# Designing a minibinder against CheD

The target is the chemotaxis protein CheD from Jannaschia pohangensis.

Target sequence: MPVDFAQTSENAALHAMRNLGLCRGRQSEIGQGMRAVSADPDLTLVATLGSCVAIFLHDPQLNCGGMNHIFQCVDPGPLGGASVVAEVEALVNEMVHLGSSRRNMQCRIAGGARTLGRGRDHGGDIARVCLEYLAAEGLTLLEQDLGGTRPRRIAFKPVQGLLTISYPGSSLVVEEAPAAAQTNGAELF

Starting binder sequence: MSREVTVELENFPSRVGDEVRIFATIRDGDKRVRAIANGRVEEVKREDGRRIITLSATIEVRR

The two are predicted to dock like this:
Amino acid sequence: MPVDFAQTSENAALHAMRNLGLCRGRQSEIGQGMRAVSADPDLTLVATLGSCVAIFLHDPQLNCGGMNHIFQCVDPGPLGGASVVAEVEALVNEMVHLGSSRRNMQCRIAGGARTLGRGRDHGGDIARVCLEYLAAEGLTLLEQDLGGTRPRRIAFKPVQGLLTISYPGSSLVVEEAPAAAQTNGAELF
Amino acid sequence: MSREVTVELENFPSRVGDEVRIFATIRDGDKRVRAIANGRVEEVKREDGRRIITLSATIEVRR
Repeated sequence: MPVDFAQTSENAALHAMRNLGLCRGRQSEIGQGMRAVSADPDLTLVATLGSCVAIFLHDPQLNCGGMNHIFQCVDPGPLGGASVVAEVEALVNEMVHLGSSRRNMQCRIAGGARTLGRGRDHGGDIARVCLEYLAAEGLTLLEQDLGGTRPRRIAFKPVQGLLTISYPGSSLVVEEAPAAAQTNGAELF
Repeated sequence: MSREVTVELENFPSRVGDEVRIFATIRDGDKRVRAIANGRVEEVKREDGRRIITLSATIEVRR
């Protein structure tokens, strides 16, 4: 009599997955220190992350979202993360300007790889500050994909809340190369 | 329960052998559920000027 919830949800996931990653509209690259929010269902936001961290916001009621690309250093001391906090606040504020509220935002976070091997874990410091801010501000964090040693290639569809991450091989773009100077196959806009 | 499936991605900049993760919130009737796909790119081809990436993935449903 009762329908198996796991089987029904799995079939819905299989159906949805057949349409994932479709980039029929336009792509916009989010370079280091940049951000964007949008309600355009045909938009995909793209980025390559090394030690940088990106926050992904989605409002499922308004069908809008956005992302950033945080690279600011975290200095020693209690205010050392202020520039990172400002980047997260700026993204949240842009979502609020579209009509969203913190209660309705769903968050994902990715990046923070230790791509250089030795030395300070700069990406980990950025990620820690972001996670502390999200928790303190009561934003719902759904998933995180942080750390490791591999760069990440990102595609995020803000209206759908769809995040795709790939982990390219050893000939990857180094984080210190300006992301805005790279044309990574995205020639739309 | 996870299942192995073939997933096609369009115009995503990846290469054969790359690991891929996909995070989605999908509709299941009146409910929204989270799905996570973990896979690897098996094939990259071009079709009608579009780059199609096929990956072998395992899908997990959360919540």

All structures and binding effects here are computed predictions, and none has been tested by experiment.

## Step 1

Q: Binder Leu9 and Asp18 only graze the target, while binder Arg32 and Ile36, on strand 3, rest on target Pro60 and Glu143. What does Leu9Val/Asp18Glu/Arg32Ile/Ile36Ala do?

A: The variant ranks far lower than the starting design, which remains the current lead. No reliable binding pose emerges, so the damage cannot be traced to one substitution.

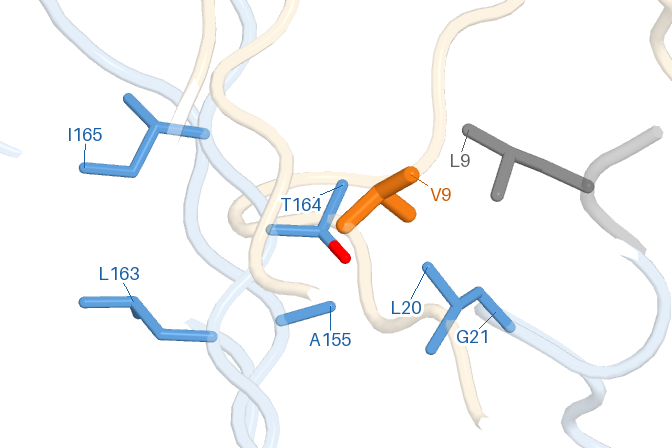
Leu9Val, overlaid on the earlier pose near target Gly21 and Thr164, with the old side chain gray, the new one orange and target residues blue. Dashes in these pictures mark polar contacts in a single prediction; the text counts only contacts that most of the models share.

## Step 2

Q: Binder Phe23, on strand 2, lies against target Arg108, Glu143, Leu163 and Ile165. Binder Ala37 touches target Met17, and binder Asp18 is peripheral. How does Asp18Met/Phe23Tyr/Ala37Arg fare?

A: It is expected to be a much weaker binder, with no dependable pose. An added hydroxyl or a long charged side chain may fit these packed sites poorly, though neither is tested alone.

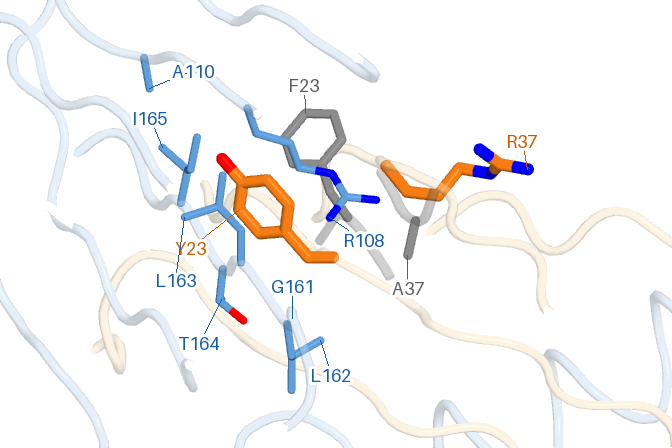
Phe23Tyr/Ala37Arg, overlaid on the earlier pose near target Arg108, Leu163 and Ile165.

## Step 3

Q: Binder Glu19 forms a salt bridge with target Arg150 and backbone hydrogen bonds with target Tyr167. Binder Ala35 brushes target Ala13 and Met17, and binder Ser2 has no steady partner. What follows from Ser2Ile/Glu19Ile/Ala35Leu?

A: The ranking hardly moves, and the current lead stays. Ile19 loses the salt bridge but keeps the backbone pairing and adds a backbone hydrogen bond to target Ser170. Leu35 packs against target Ala13 and Met17. The bridge may be dispensable, or the gains may offset it.

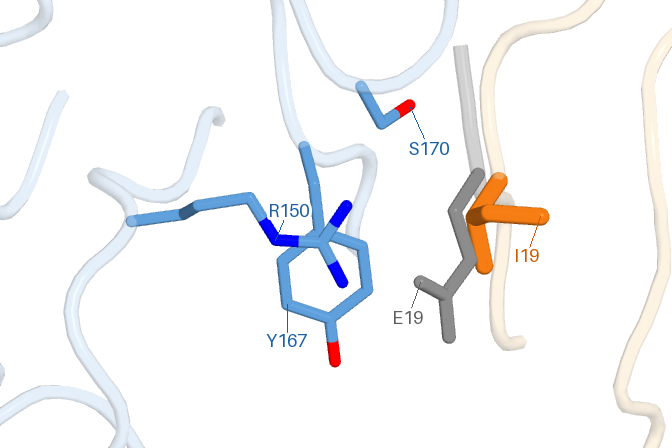
Glu19Ile with target Arg150, Tyr167 and Ser170.

## Step 4

Q: Binder Leu9 and Asp18 make only light contacts, and binder Glu19 pairs with target Arg150. What happens with Leu9Gln/Asp18Pro/Glu19Arg?

A: This is predicted to destabilize the complex severely, and no pose can be trusted. Proline could disrupt strand 2, and Arg19 could repel target Arg150.

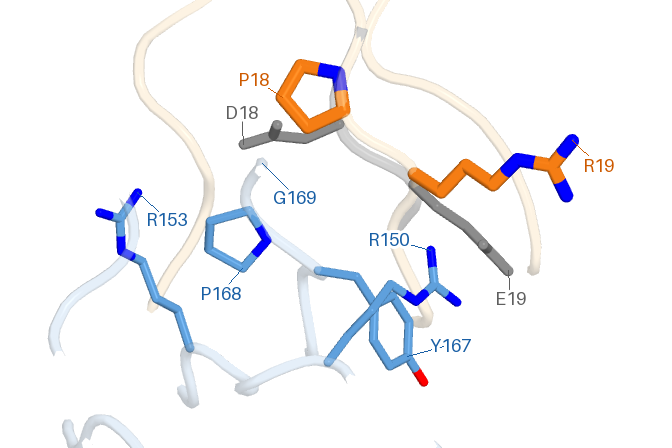
Asp18Pro/Glu19Arg, overlaid on the earlier pose near target Arg150, Arg153 and Tyr167.

## Step 5

Q: Binder Asn11, in a loop, makes a backbone hydrogen bond to target Gln27. Binder Arg34 bonds to the backbone of target Leu142 and forms a salt bridge with target Glu143. How does Asn11Ile/Arg34Val compare?

A: It ranks far lower and yields no convincing pose. Valine can make neither of arginine's polar interactions, a plausible cause, although the loop substitution may also contribute.

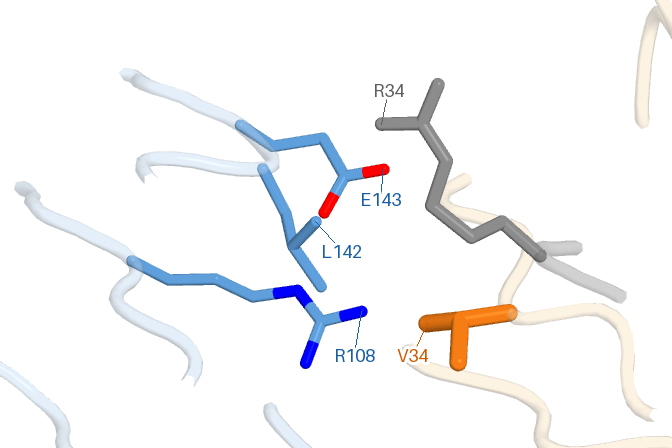
Arg34Val, overlaid on the earlier pose near target Leu142 and Glu143.

## Step 6

Q: Binder Arg34 and Ile36 both contact target Glu143. What is the effect of Arg34Glu/Ile36Asn?

A: A weaker binder is expected. Glu34 still touches target Leu142 but loses the hydrogen bond and salt bridge, while Asn36 makes only glancing contact. Together with step 5, this suggests that the site prefers a positive partner.

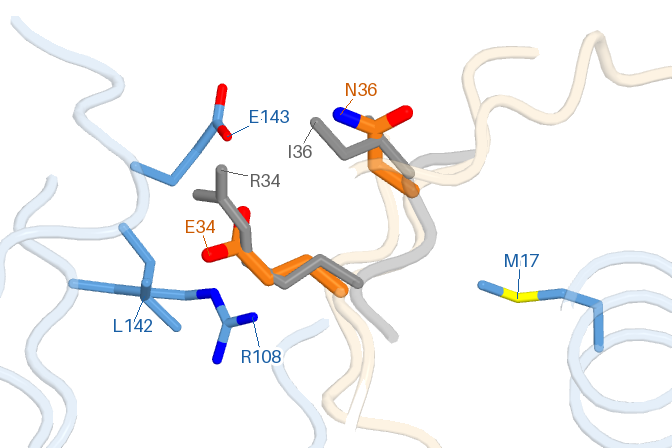
Arg34Glu/Ile36Asn with target Leu142 and Glu143.

## Step 7

Q: Binder Arg3 forms a salt bridge with target Glu10, binder Val20 sits on target Ser166, and binder Ser2 is free. Where does Ser2Leu/Arg3Lys/Val20Gln rank?

A: It ranks lower than the current lead. Lys3 keeps the charge but loses the bridge, perhaps because its reach is shorter. Gln20 still meets target Ser166, though it may support the strand less well than valine.

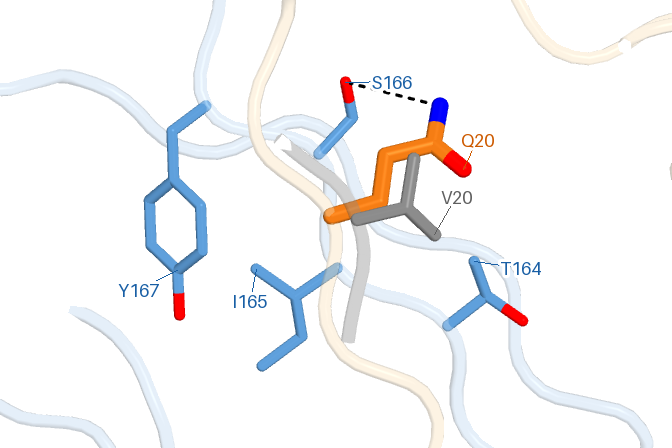
Val20Gln with target Thr164 through Tyr167.

## Step 8

Q: Binder Glu10 skims target Cys23 and Arg24, and binder Thr25 hydrogen-bonds to target Arg108. What does Glu10Leu/Thr25Tyr bring?

A: Predicted binding is essentially unchanged, so neither is kept. Leu10 packs against target Cys23, and Tyr25 trades its hydrogen bond for contact with target His58. Gains and losses may cancel.

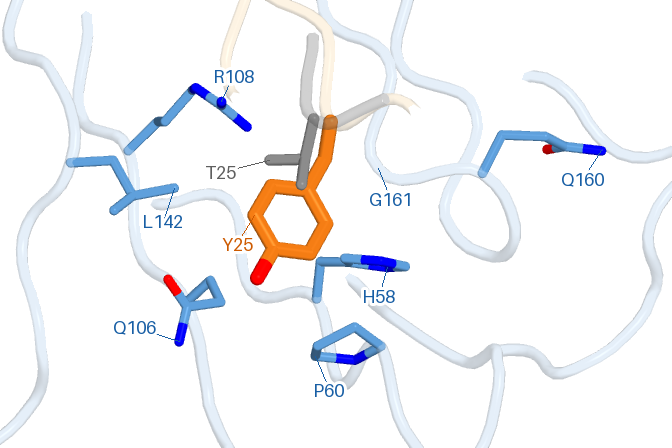
Thr25Tyr with target His58, Gln106 and Arg108.

## Step 9

Q: Binder Met1 has no lasting contact, and binder Ser14, in the loop, lightly touches target Arg153 and Ser166. How does Met1Ser/Ser14Ala fare?

A: It ranks higher and becomes the current lead. Ser1 just reaches target Glu10, and Ala14 grazes target Ser166. Elsewhere, binder Asp18 gains a hydrogen bond to the backbone of target Gly169, and binder Val61 meets target Glu10. The substituted residues' own contacts do not explain the gain.

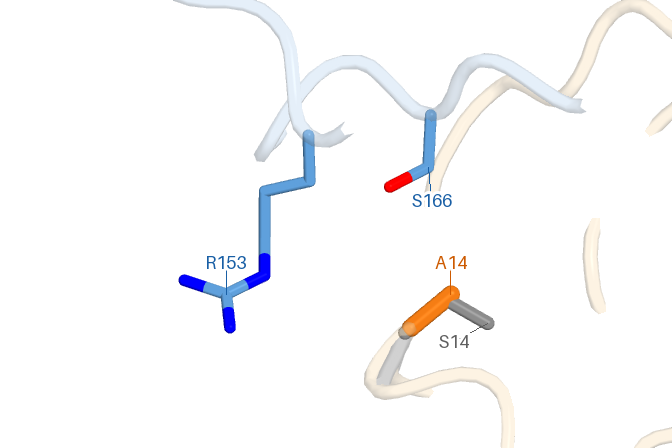
Ser14Ala with target Arg153 and Ser166.

## Step 10

Q: On binder strand 1, Val7 has no steady contact and Glu8 brushes target Gly21 and Leu22. Binder Arg32 now packs on target Pro60 and bonds to its backbone. What does Val7Leu/Glu8Ile/Arg32Leu do?

A: It is predicted to stabilize the complex and is carried forward. Leu7 reaches target Met17 and Arg18, Ile8 stays marginal, and Leu32 keeps the Pro60 packing without the bond. Binder Ser1 gains a hydrogen bond to target Glu10, while binder Arg3 loses its salt bridge and binder Asp18 its recent bond. Added nonpolar packing may outweigh these losses.

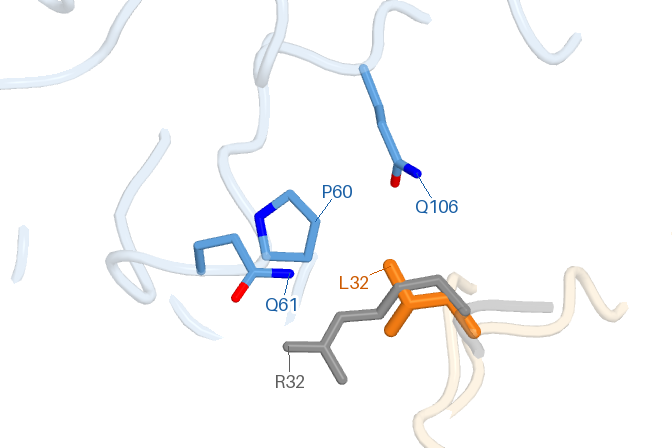
Arg32Leu with target Pro60, Gln61 and Gln106.

## Step 11

Q: Binder Arg3 now only grazes target Glu10, Asn11 and Leu14, and binder Leu32 rests on target Pro60. Binder Gly17 and Arg40 lack steady partners. What comes of Arg3Leu/Gly17Ala/Leu32Ile/Arg40Trp?

A: The variant ranks far lower, without a credible pose. The modest original contacts offer no explanation. Ile32 also appears in step 1, but again alongside other substitutions.

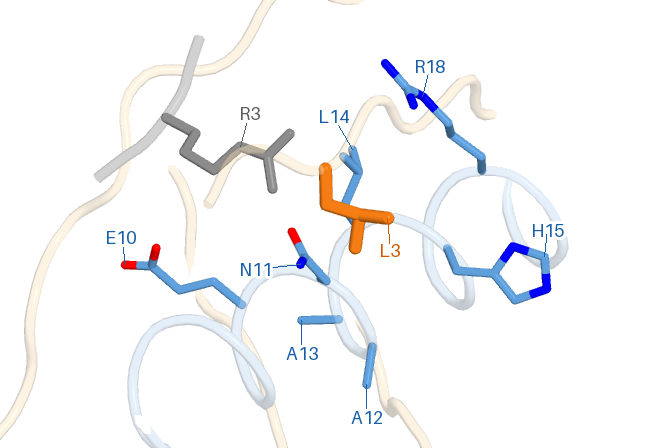
Arg3Leu, overlaid on the earlier pose near target Glu10, Asn11 and Leu14.

## Step 12

Q: Binder Phe12 nestles among target Arg153, Ala155 and Thr164 through Ser166. Binder Val20 touches target Ser166, and binder Asp28 hydrogen-bonds to target Ser9. How does Phe12His/Val20Ala/Asp28Asn compare?

A: The complex is predicted to be destabilized. His12 bonds to the backbone of target Thr164 but covers less of the patch. Ala20 keeps its contact, Asn28 loses the hydrogen bond, and binder Leu7 slips off target Met17 and Arg18. Reduced packing is a likely cause.

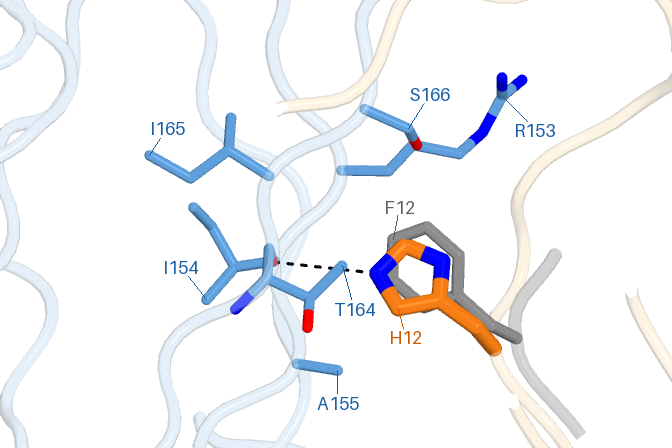
Phe12His with target Arg153, Ala155, Thr164 and Ser166.

## Step 13

Q: Binder Pro13 lies against target Arg153 and Glu176, binder Arg15 is unengaged, and binder Glu19 pairs with target Arg150 and Tyr167. What about Pro13Gly/Arg15Leu/Glu19Val?

A: It ranks level with the current lead and is not adopted. Gly13 gives up most of its contact, and Leu15 finds none. Val19 loses the salt bridge but retains backbone pairing and packing with target Tyr167. As in step 3, these appear to matter more than the charge.

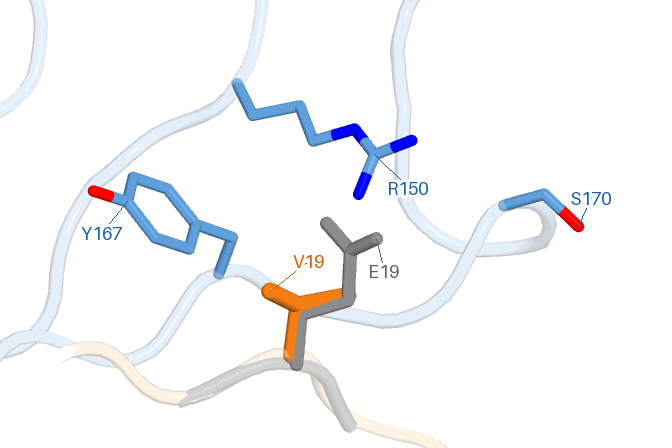
Glu19Val with target Arg150, Tyr167 and Ser170.

## Step 14

Q: Binder Val5, Asp28 and Val33 face the target's helix, at Leu14, Ser9 and Ala12, and Ser9 respectively. Binder Asn11 makes a backbone bond to target Gln27. What results from Val5Met/Asn11Asp/Asp28Val/Val33Tyr?

A: This is expected to be a stronger binder, and it becomes the current lead. Met5 extends to target Arg18, Val28 covers target Ala12 and Ala13 in place of a hydrogen bond, and Tyr33 spans target Ser9 and Ala13. Asp11 keeps its bond, and binder Thr25 gains backbone pairing with target Gly161. Fuller coverage of the helix probably helps, though no substitution is isolated.

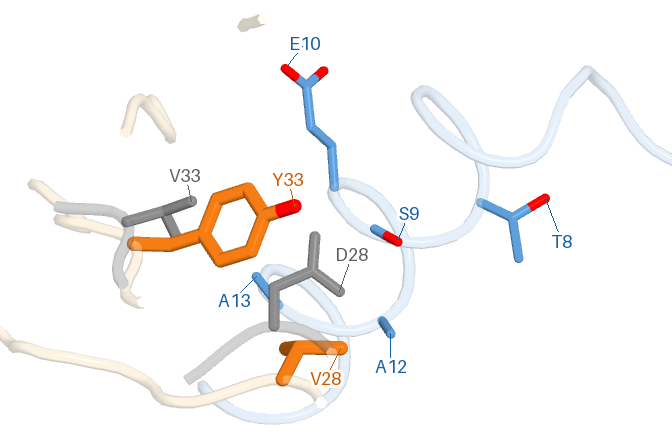
Asp28Val/Val33Tyr with target Ser9, Ala12 and Ala13.

## Step 15

Q: Along that helix, binder Met5 contacts target Leu14 and Arg18, binder Thr6 grazes target Arg18, binder Tyr33 covers target Ser9 and Ala13, and binder Ala35 meets target Met17. How does Met5Arg/Thr6Ser/Tyr33Phe/Ala35Ser fare?

A: It ranks lower. Arg5 gains a salt bridge with target Glu10 but leaves target Arg18, as does Ser6. Phe33 exchanges target Ala13 for Phe5, Ser35 loosens from target Met17, and binder Glu10 loses backbone pairing with target Leu22. The new bridge apparently cannot make up for these losses.

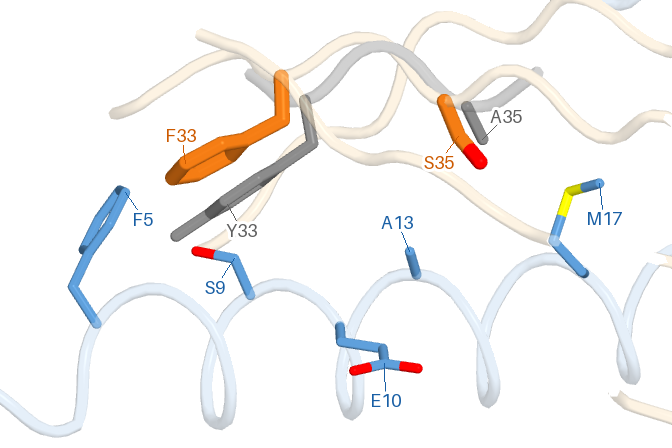
Tyr33Phe/Ala35Ser with target Phe5, Ser9, Ala13 and Met17.

## Step 16

Q: Binder Glu10 now has backbone pairing with target Leu22 and a salt bridge with target Arg24. Binder Arg3 rests on target Leu14, and binder Ala24 lightly touches target Met17, Leu20 and Leu162, among others. What does Arg3Lys/Glu10Gln/Ala24Glu do?

A: The prediction is a weaker binder. Lys3 keeps its contact, but Gln10 loses both interactions, and Glu24 presses a charge against target Leu162. Either could be costly. Binder Glu10 had neither interaction at step 8, which may be why replacing it was tolerated there.

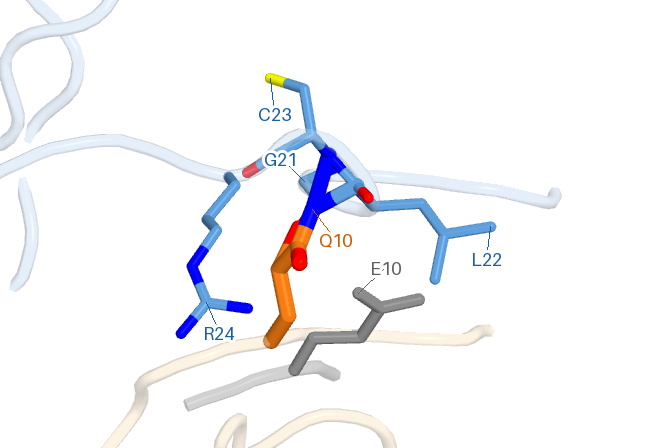
Glu10Gln with target Gly21, Leu22, Cys23 and Arg24.

## Step 17

Q: Binder Arg21 forms a salt bridge with target Asp145, pairs with the backbone of target Ile165 and lies on target Tyr167. Binder Ala24 makes only light contacts. Where does Arg21Glu/Ala24Tyr rank?

A: It ranks lower. Glu21 keeps the backbone pairing but puts like charge beside target Asp145. Tyr24 packs against target Met17, Leu20, Gln160 and Leu162, while binder strand 1 rearranges its contacts and binder Asp11 loses target Gln27. Repulsion, crowding or both may be responsible.

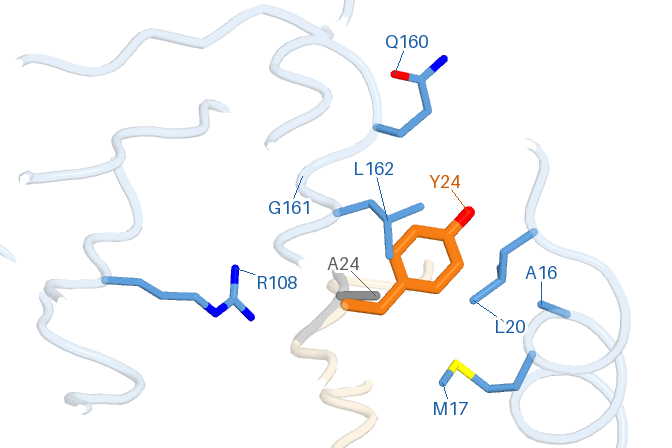
Ala24Tyr with target Met17, Leu20, Gln160 and Leu162.

## Step 18

Q: Binder Glu10 pairs with target Leu22 and Arg24, binder Phe12 fills the patch around target Ala155, binder Pro13 touches target Arg153, and binder Val28 covers target Ala12 and Ala13. What follows from Glu10Ala/Phe12Ala/Pro13Leu/Val28Asp?

A: It is predicted to destabilize the complex. Leu13 still meets target Arg153, but Ala10 loses its pairing and salt bridge, and Ala12 and Asp28 of the binder lose steady contact altogether. Together with steps 12 and 14, this suggests that position 12 favors a large nonpolar ring and position 28 a nonpolar side chain.

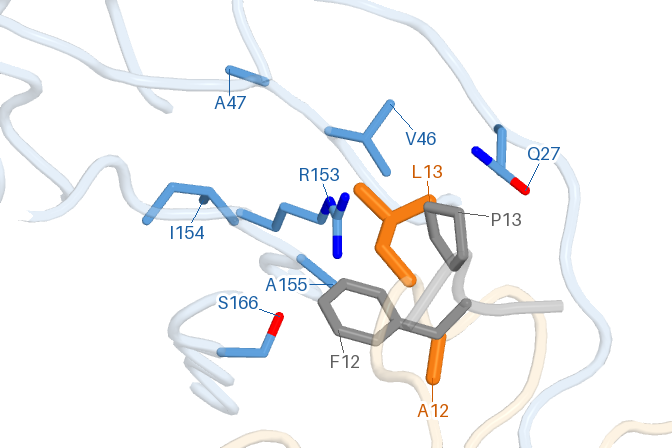
Phe12Ala/Pro13Leu with target Arg153, Ala155 and Ser166.

## The final design

The best design comes from step 14 and carries the substitutions of steps 9, 10 and 14. It ranks far higher than the start, with a confidently modeled interface.

Final binder sequence: SSREMTLILEDFPARVGDEVRIFATIRVGDKLYRAIANGRVEEVKREDGRRIITLSATIEVRR

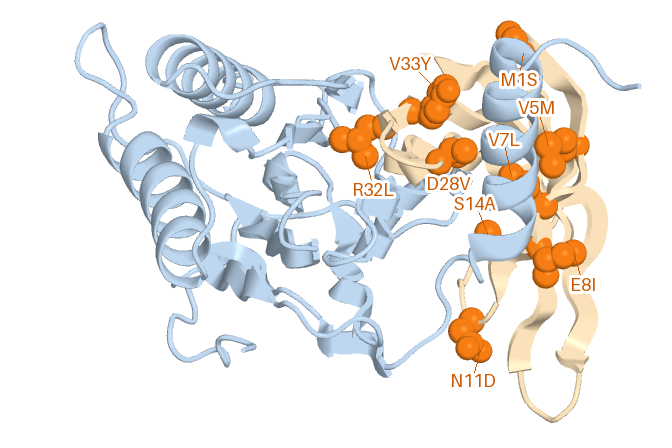
The final complex, with the target pale blue, the binder pale orange and side chains that differ from the start as orange spheres.

## What this target wants from a binder

The predictions favor a binder strand, residues 19 to 25, that pairs with the backbone of target Tyr167, Ile165, Leu163 and Gly161. Along it, binder Phe23 packs near target Leu163 and Ile165, while position 19 accepts glutamate, isoleucine or valine. In the preceding loop, phenylalanine at 12 suits the patch around target Ala155.

Against the target's helix, the models favor largely nonpolar coverage from binder Met5, Leu7, Val28, Tyr33 and Ala35. They also favor matched charges: binder Arg21 with target Asp145, binder Arg34 with target Glu143, and binder Glu10 with target Arg24.

The predictions argue against reversing the charge at binder positions 21 or 34, shrinking Phe12, or making packed positions polar. Replacing binder Asp18 or placing isoleucine at 32 also warrants caution, since every such variant ranks far lower. All substitutions are tested in groups, so these preferences remain inferences.